Substitutions in a minibinder against a Giovannonibacteria protein

The target was a dehydrogenase catalytic domain-containing protein from Candidatus Giovannonibacteria, or possibly one domain of it. Its site lay mostly on strands, with some loop residues, and mixed acidic side chains with valines and threonines.

Target sequence: MARVEVKVSWQDSSEGEKEEQKCTLVELQIAVGSKVKKGEPVAVVETEKATVEIYSPASGEITETMLKAGEETHYGAVLCIIETN

The starting minibinder, 93 residues long: NEGESEFERRVREMLRNKMRERVRRLGVSEEELEELLEQLFNFYRGKVERGKSPIVVIKTIIRVLELKAKRVKSPERREIVEAVKREFERLLQ

The binder's second and third helices faced a surface that included the target's V26, E27, V44, E46, E53 and E72. Each variant was made from the best design so far, called the working design. All structures and effects on binding here were a model's informed guesses, not measurements.

1. E87→D shortened a glutamate in the binder's fourth helix that had no lasting contact with the target. In this variant, predicted binding was far weaker than in the starting design. No reliable bound arrangement emerged. The contacts did not explain this, though aspartate's poorer fit in helices may have mattered.

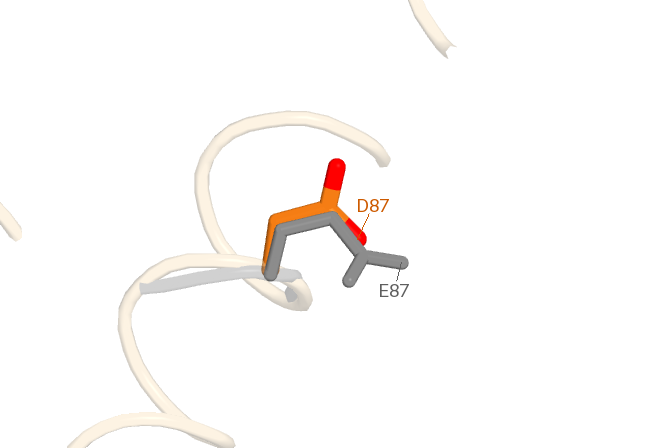
E87→D overlaid on the starting pose, with no target residue near enough to draw; close-ups show old side chains in gray, new ones in orange and target residues in blue. Dashes in these pictures mark polar contacts in a single prediction; some don't hold up in repeat predictions, and the text doesn't count them.

2. N42→H replaced a second-helix asparagine that rested against the target's A69. Were the binder to take it on, the expected result would be a large loss of binding. The model could not place the binder with confidence, perhaps because a rigid ring fitted poorly beside that loop.

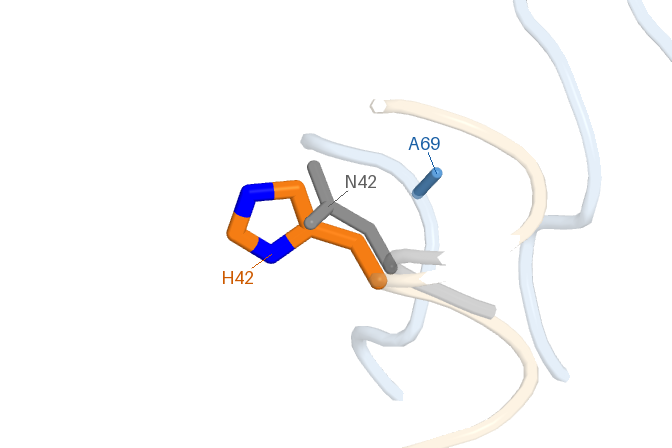
N42→H beside the target's A69.

3. L67→M changed a third-helix leucine that only grazed the target's T51 and E53. With methionine in place, the binder plausibly bound much worse. Its modelled position became uncertain. Methionine offered little to those polar neighbours, but neither had leucine, so the size of the drop went unexplained.

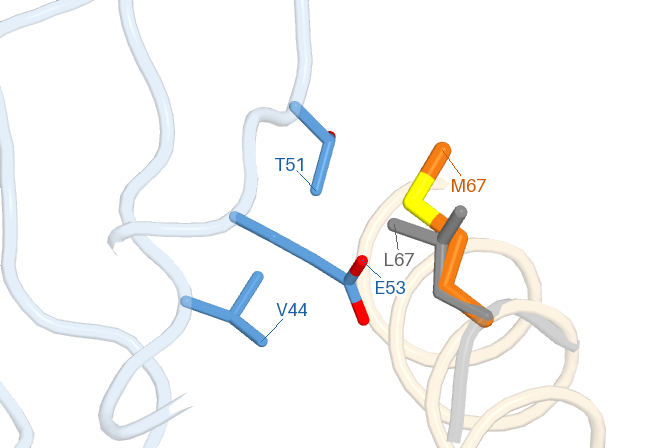
L67→M overlaid on the starting pose, near the target's V44, T51 and E53.

4. L67→K put a charged side chain in place of the same lightly touching leucine. This variant was predicted to show stronger binding, and it became the working design. The lysine hydrogen-bonded to both the backbone and the side chain of the target's T51. A flexible chain tipped with an amine apparently reached polar partners that leucine could not use.

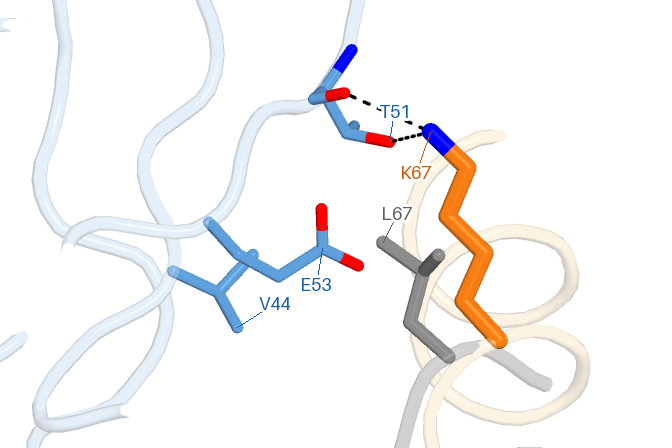
L67→K near the target's V44, T51 and E53.

5. E87→D was made again, now alongside K67, with the binder's glutamate still clear of the target. The prediction was a poorer binder than the working design. Aspartate made no regular contact either, so any cost was probably indirect, perhaps through the stability of the fourth helix.

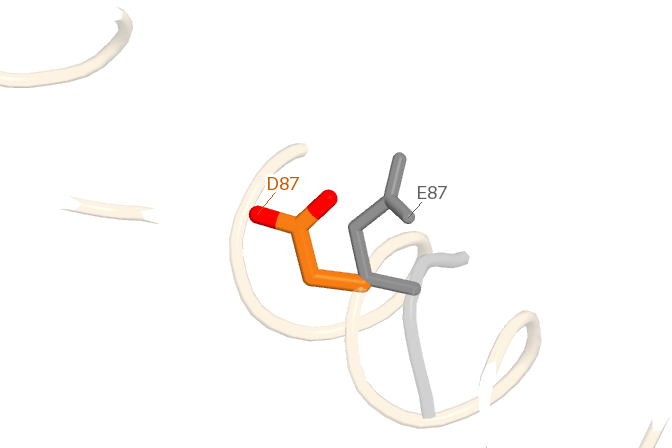
E87→D, with no target residue close enough to draw.

6. R50→D reversed the charge of a second-helix arginine that packed and formed a salt bridge with the target's E72, and hydrogen-bonded to its G70 backbone. We expected far weaker binding than the working design's from this variant's model. Aspartate put negative charge close to E72, probably turning attraction into repulsion. The binder's K47 gained a hydrogen bond to the target's T24, while K67 lost its bond to the side chain of the target's T51.

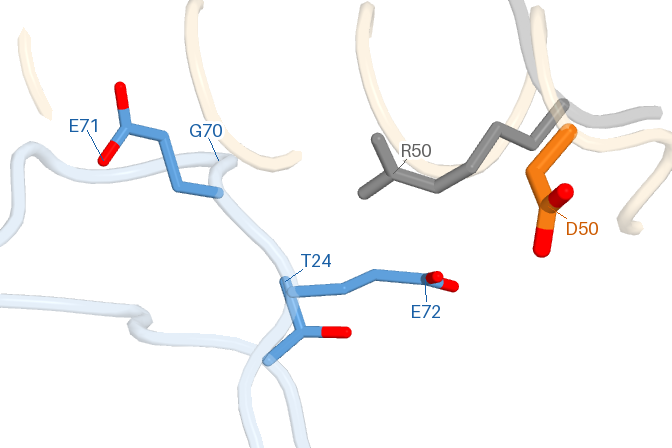
R50→D among the target's T24, G70, E71 and E72.

7. R50→Y exchanged that arginine, the partner of the target's G70 and E72, for an aromatic residue. Here the computed association was far weaker than in the working design. Tyrosine found no stable contact, suggesting that losing arginine's interactions was costly even without a charge clash.

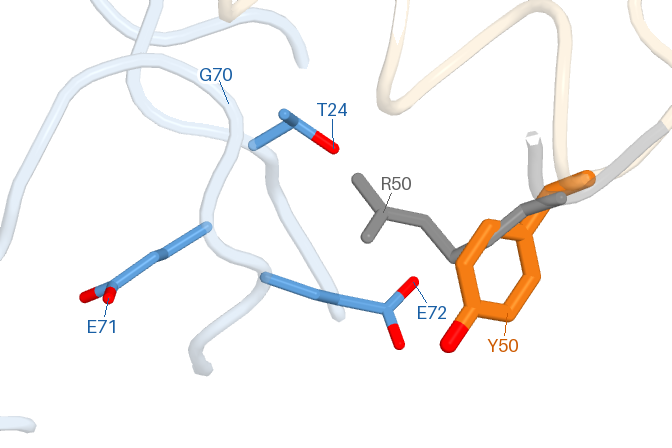
R50→Y with the target's T24, G70, E71 and E72.

8. K67→R kept the positive charge of the third-helix lysine that bonded to the target's T51. Adopting it would bring a predicted loss of binding. Arginine retained the backbone hydrogen bond but missed the threonine's side chain. Its broad, flat tip probably suited this spot less well than lysine's compact amine.

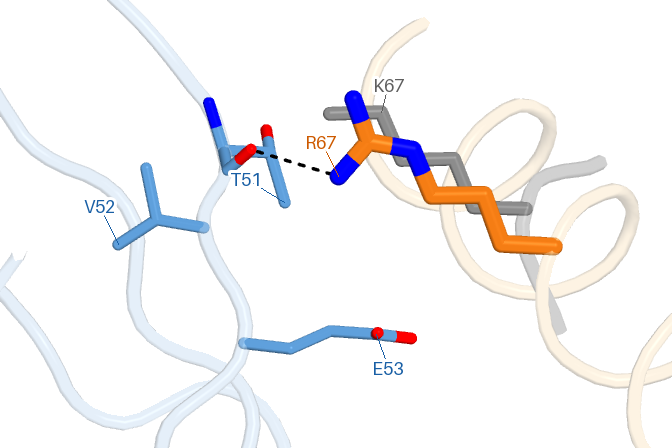
K67→R near the target's T51, V52 and E53.

9. K47→F replaced a second-helix lysine that lay against the target's T24 and formed a salt bridge with its E46. With phenylalanine there, the model suggested a much worse grip on the target. It gave no dependable docking position. A nonpolar ring could not pair with the glutamate and may have crowded it.

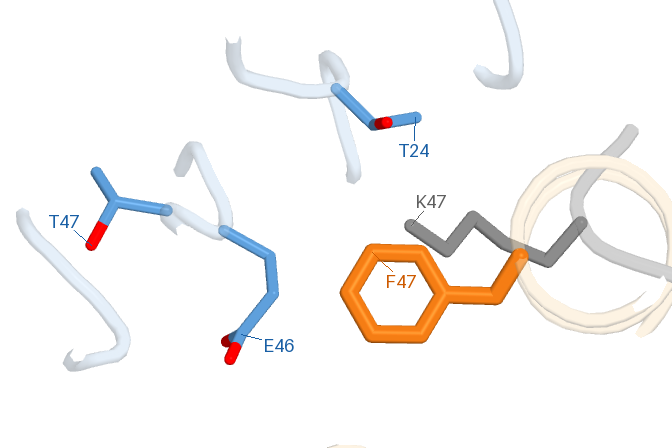
K47→F near the target's T24, E46 and T47.

10. V57→I slightly enlarged a third-helix valine that made no persistent target contact. The variant was predicted to bind far more weakly than the working design. Isoleucine also stayed off the target, yet the binder's K67 lost its hydrogen bond to the side chain of the target's T51. The added bulk may have shifted the helix, though the contacts left the cause unclear.

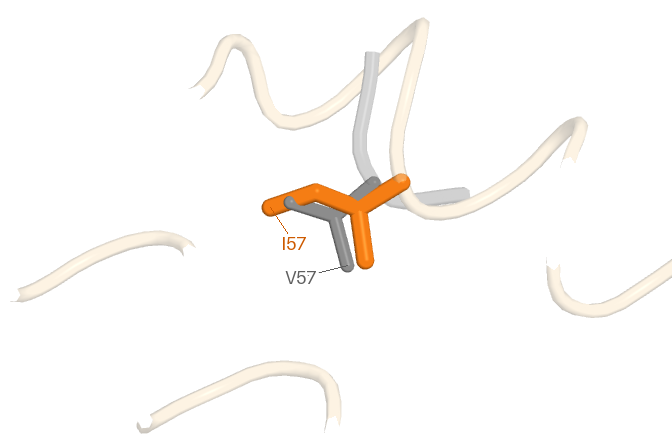
V57→I, with no target residue within drawing range.

11. R50→Q offered a neutral amide in place of the binder arginine that held the target's G70 and E72. This was likely a much poorer binder, according to the model. Glutamine only brushed the target's T24, G70 and E72. It could donate hydrogen bonds, but seemingly lacked the reach and charge needed here.

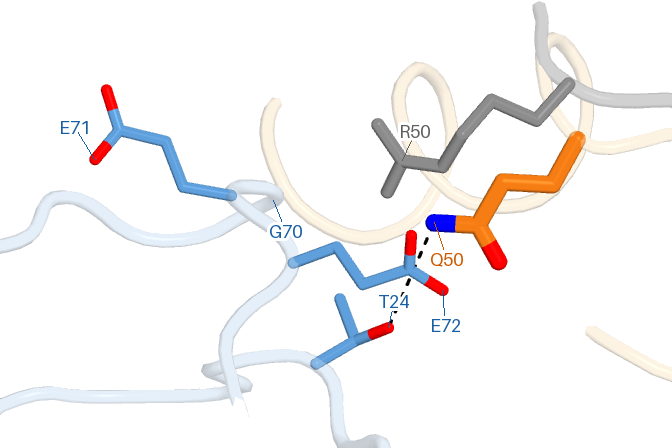
R50→Q beside the target's T24, G70, E71 and E72.

12. R50→H set an imidazole ring where the arginine had engaged the target's G70 backbone and E72. For this variant, expected binding was far below the working design's. Histidine made only glancing contact with E72. Short and mostly uncharged at neutral pH, it was presumably unable to stand in for arginine.

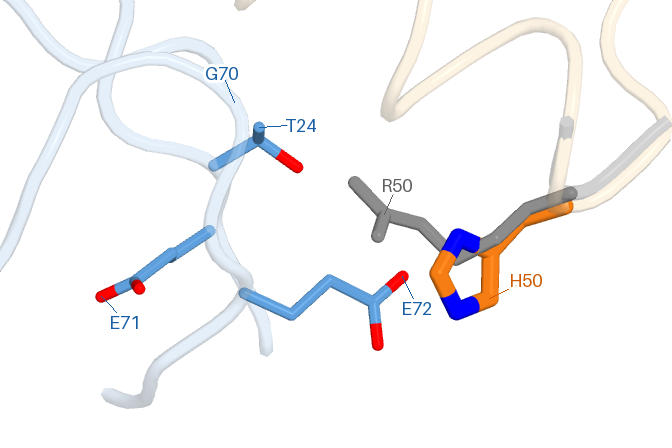
R50→H near the target's T24, G70, E71 and E72.

13. G46→A added a methyl group to a second-helix glycine that scarcely met the target's G70. Modelled binding was stronger than in the working design, and the substitution was carried forward with K67. Alanine packed against G70, and the binder's R71 gained packing against the target's Y55. The methyl probably filled a small gap, and alanine may also have steadied the helix.

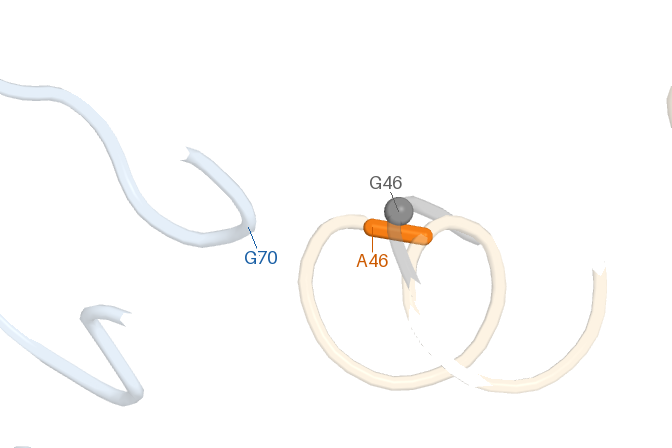
G46→A opposite the target's G70.

14. A46→R put a long, charged side chain where the binder's new alanine sat against the target's G70. Making this change would mean a large predicted loss of binding. Arginine still packed there, but the binder's R50 lost its hydrogen bond to the G70 backbone. The binder also lost K67's bond to the target's T51 side chain and R71's packing on the target's Y55. Such scattered losses suggested that the bulk had nudged the whole binder out of place.

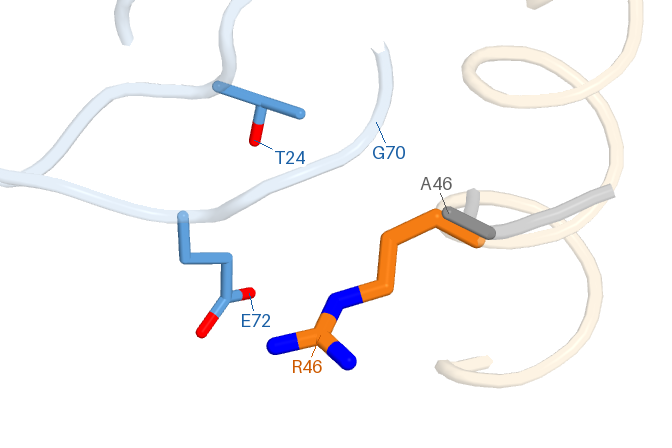
A46→R near the target's T24, G70 and E72.

15. N42→L made the binder residue resting on the target's A69 nonpolar. With leucine in place, the binder plausibly bound about the same, and asparagine was kept. Leucine packed against A69 too. The two side chains branch alike, so shape may have mattered more than polarity, which would also fit the histidine result.

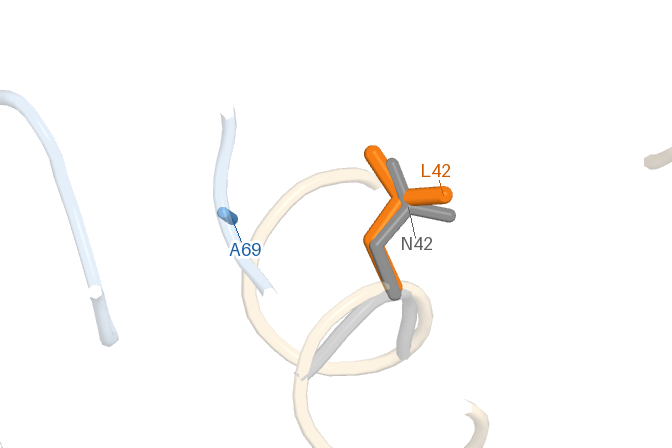
N42→L next to the target's A69.

16. F43→M replaced the second-helix phenylalanine that packed against the target's T24, V26 and E46. The prediction pointed to far weaker binding than the working design's. No trustworthy complex was obtained. Methionine was hydrophobic too, but its slim, flexible chain probably could not cover this patch as the ring had.

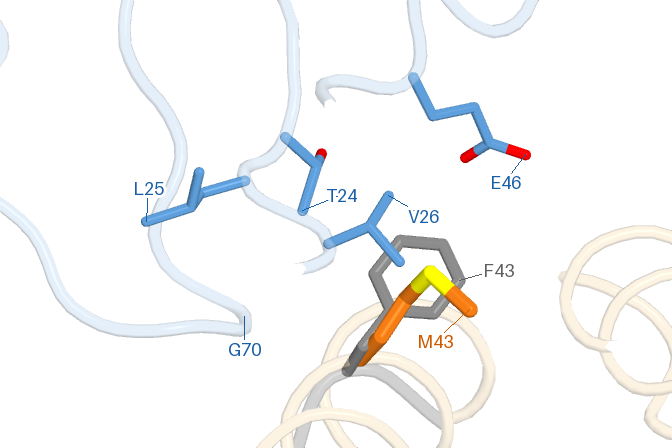
F43→M overlaid on the working design's pose, near the target's T24, L25, V26, E46 and G70.

17. R71→F removed a third-helix arginine that packed on the target's E53 and Y55, forming a salt bridge with the former and a hydrogen bond with the latter. The modelled binder was roughly on par with the working design, so arginine stayed. Phenylalanine settled against the target's P41, and the binder's K47 gained a hydrogen bond to the target's T24. These gains may have offset the lost interactions.

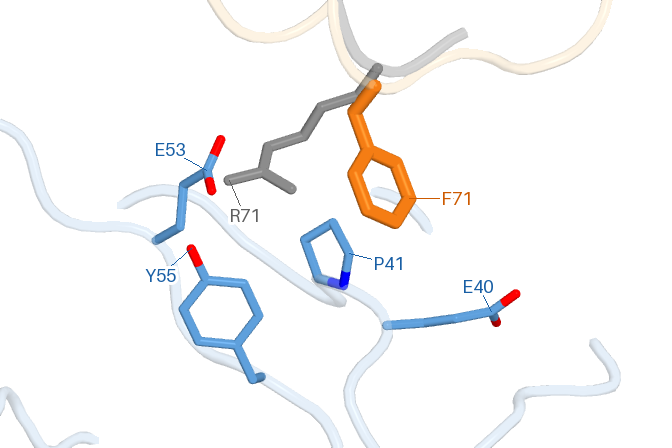
R71→F among the target's E40, P41, E53 and Y55.

18. R71→E reversed the charge of that same binder arginine, which paired with the target's E53 and Y55. Here we expected weaker binding than the working design's, going by the model. Glutamate brought like charge close to E53. It probably added repulsion while supplying none of phenylalanine's compensating packing.

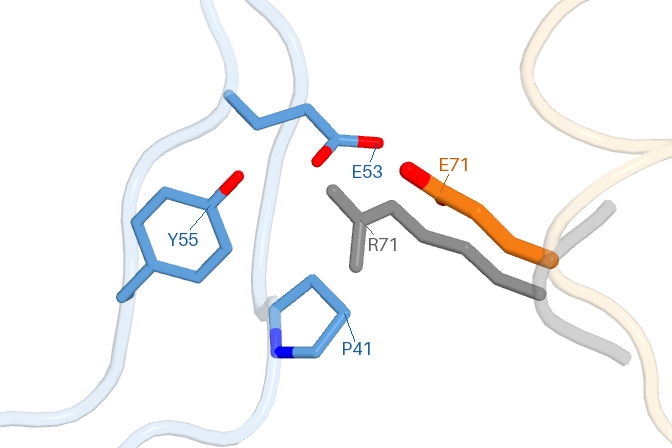
R71→E near the target's P41, E53 and Y55.

19. K68→D replaced a third-helix lysine that lay along the target's E27 and formed a salt bridge with it. In this variant, predicted binding was far weaker than in the working design. The model found no convincing way to seat the binder. A short acid could not keep the bridge and would likely have repelled E27.

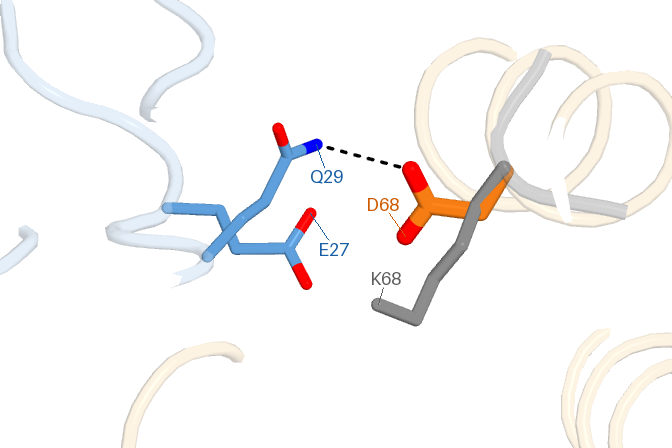
K68→D near the target's E27 and Q29.

The best design overall came from variant 13 and carried L67→K and G46→A. Its interface was modelled with confidence, and its predicted binding was far better than the starting design's.

Final sequence: NEGESEFERRVREMLRNKMRERVRRLGVSEEELEELLEQLFNFYRAKVERGKSPIVVIKTIIRVLEKKAKRVKSPERREIVEAVKREFERLLQ

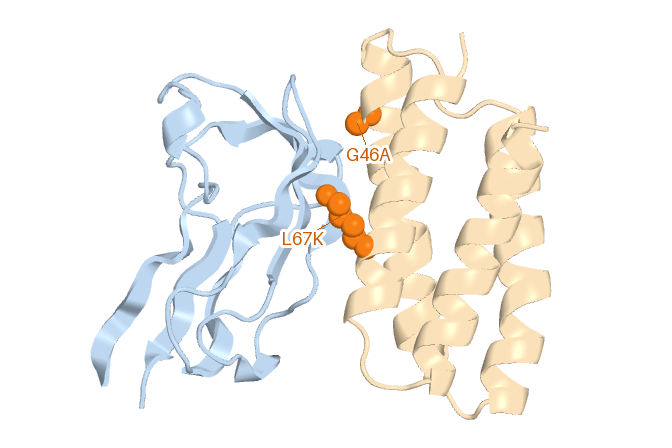
The final complex, with the target in pale blue, the binder in pale orange and the side chains changed from the start as orange spheres.

The predictions favored a hydrophobic contact surrounded by long, positively charged side chains. On the binder, that meant F43 over the target's T24 and V26, with K47, R50 and K68 paired with the target's E46, E72 and E27, respectively. Binder position 67 did best with lysine reaching the target's T51, and position 46 with a small alanine against the target's G70. The binder's Q39, T60 and V64 also made contacts but were never varied.

There was more freedom at binder position 42, which accepted asparagine or leucine, and at 71, which accepted arginine or phenylalanine. The predictions argued against acids at binder positions 50, 68 and 71, neutral replacements for R50, histidine at 42, methionine at 43 or 67, phenylalanine at 47 and a bulky residue at 46. They also favored leaving the binder's V57 and E87 alone, since even conservative substitutions there were costly despite making no lasting contact with the target.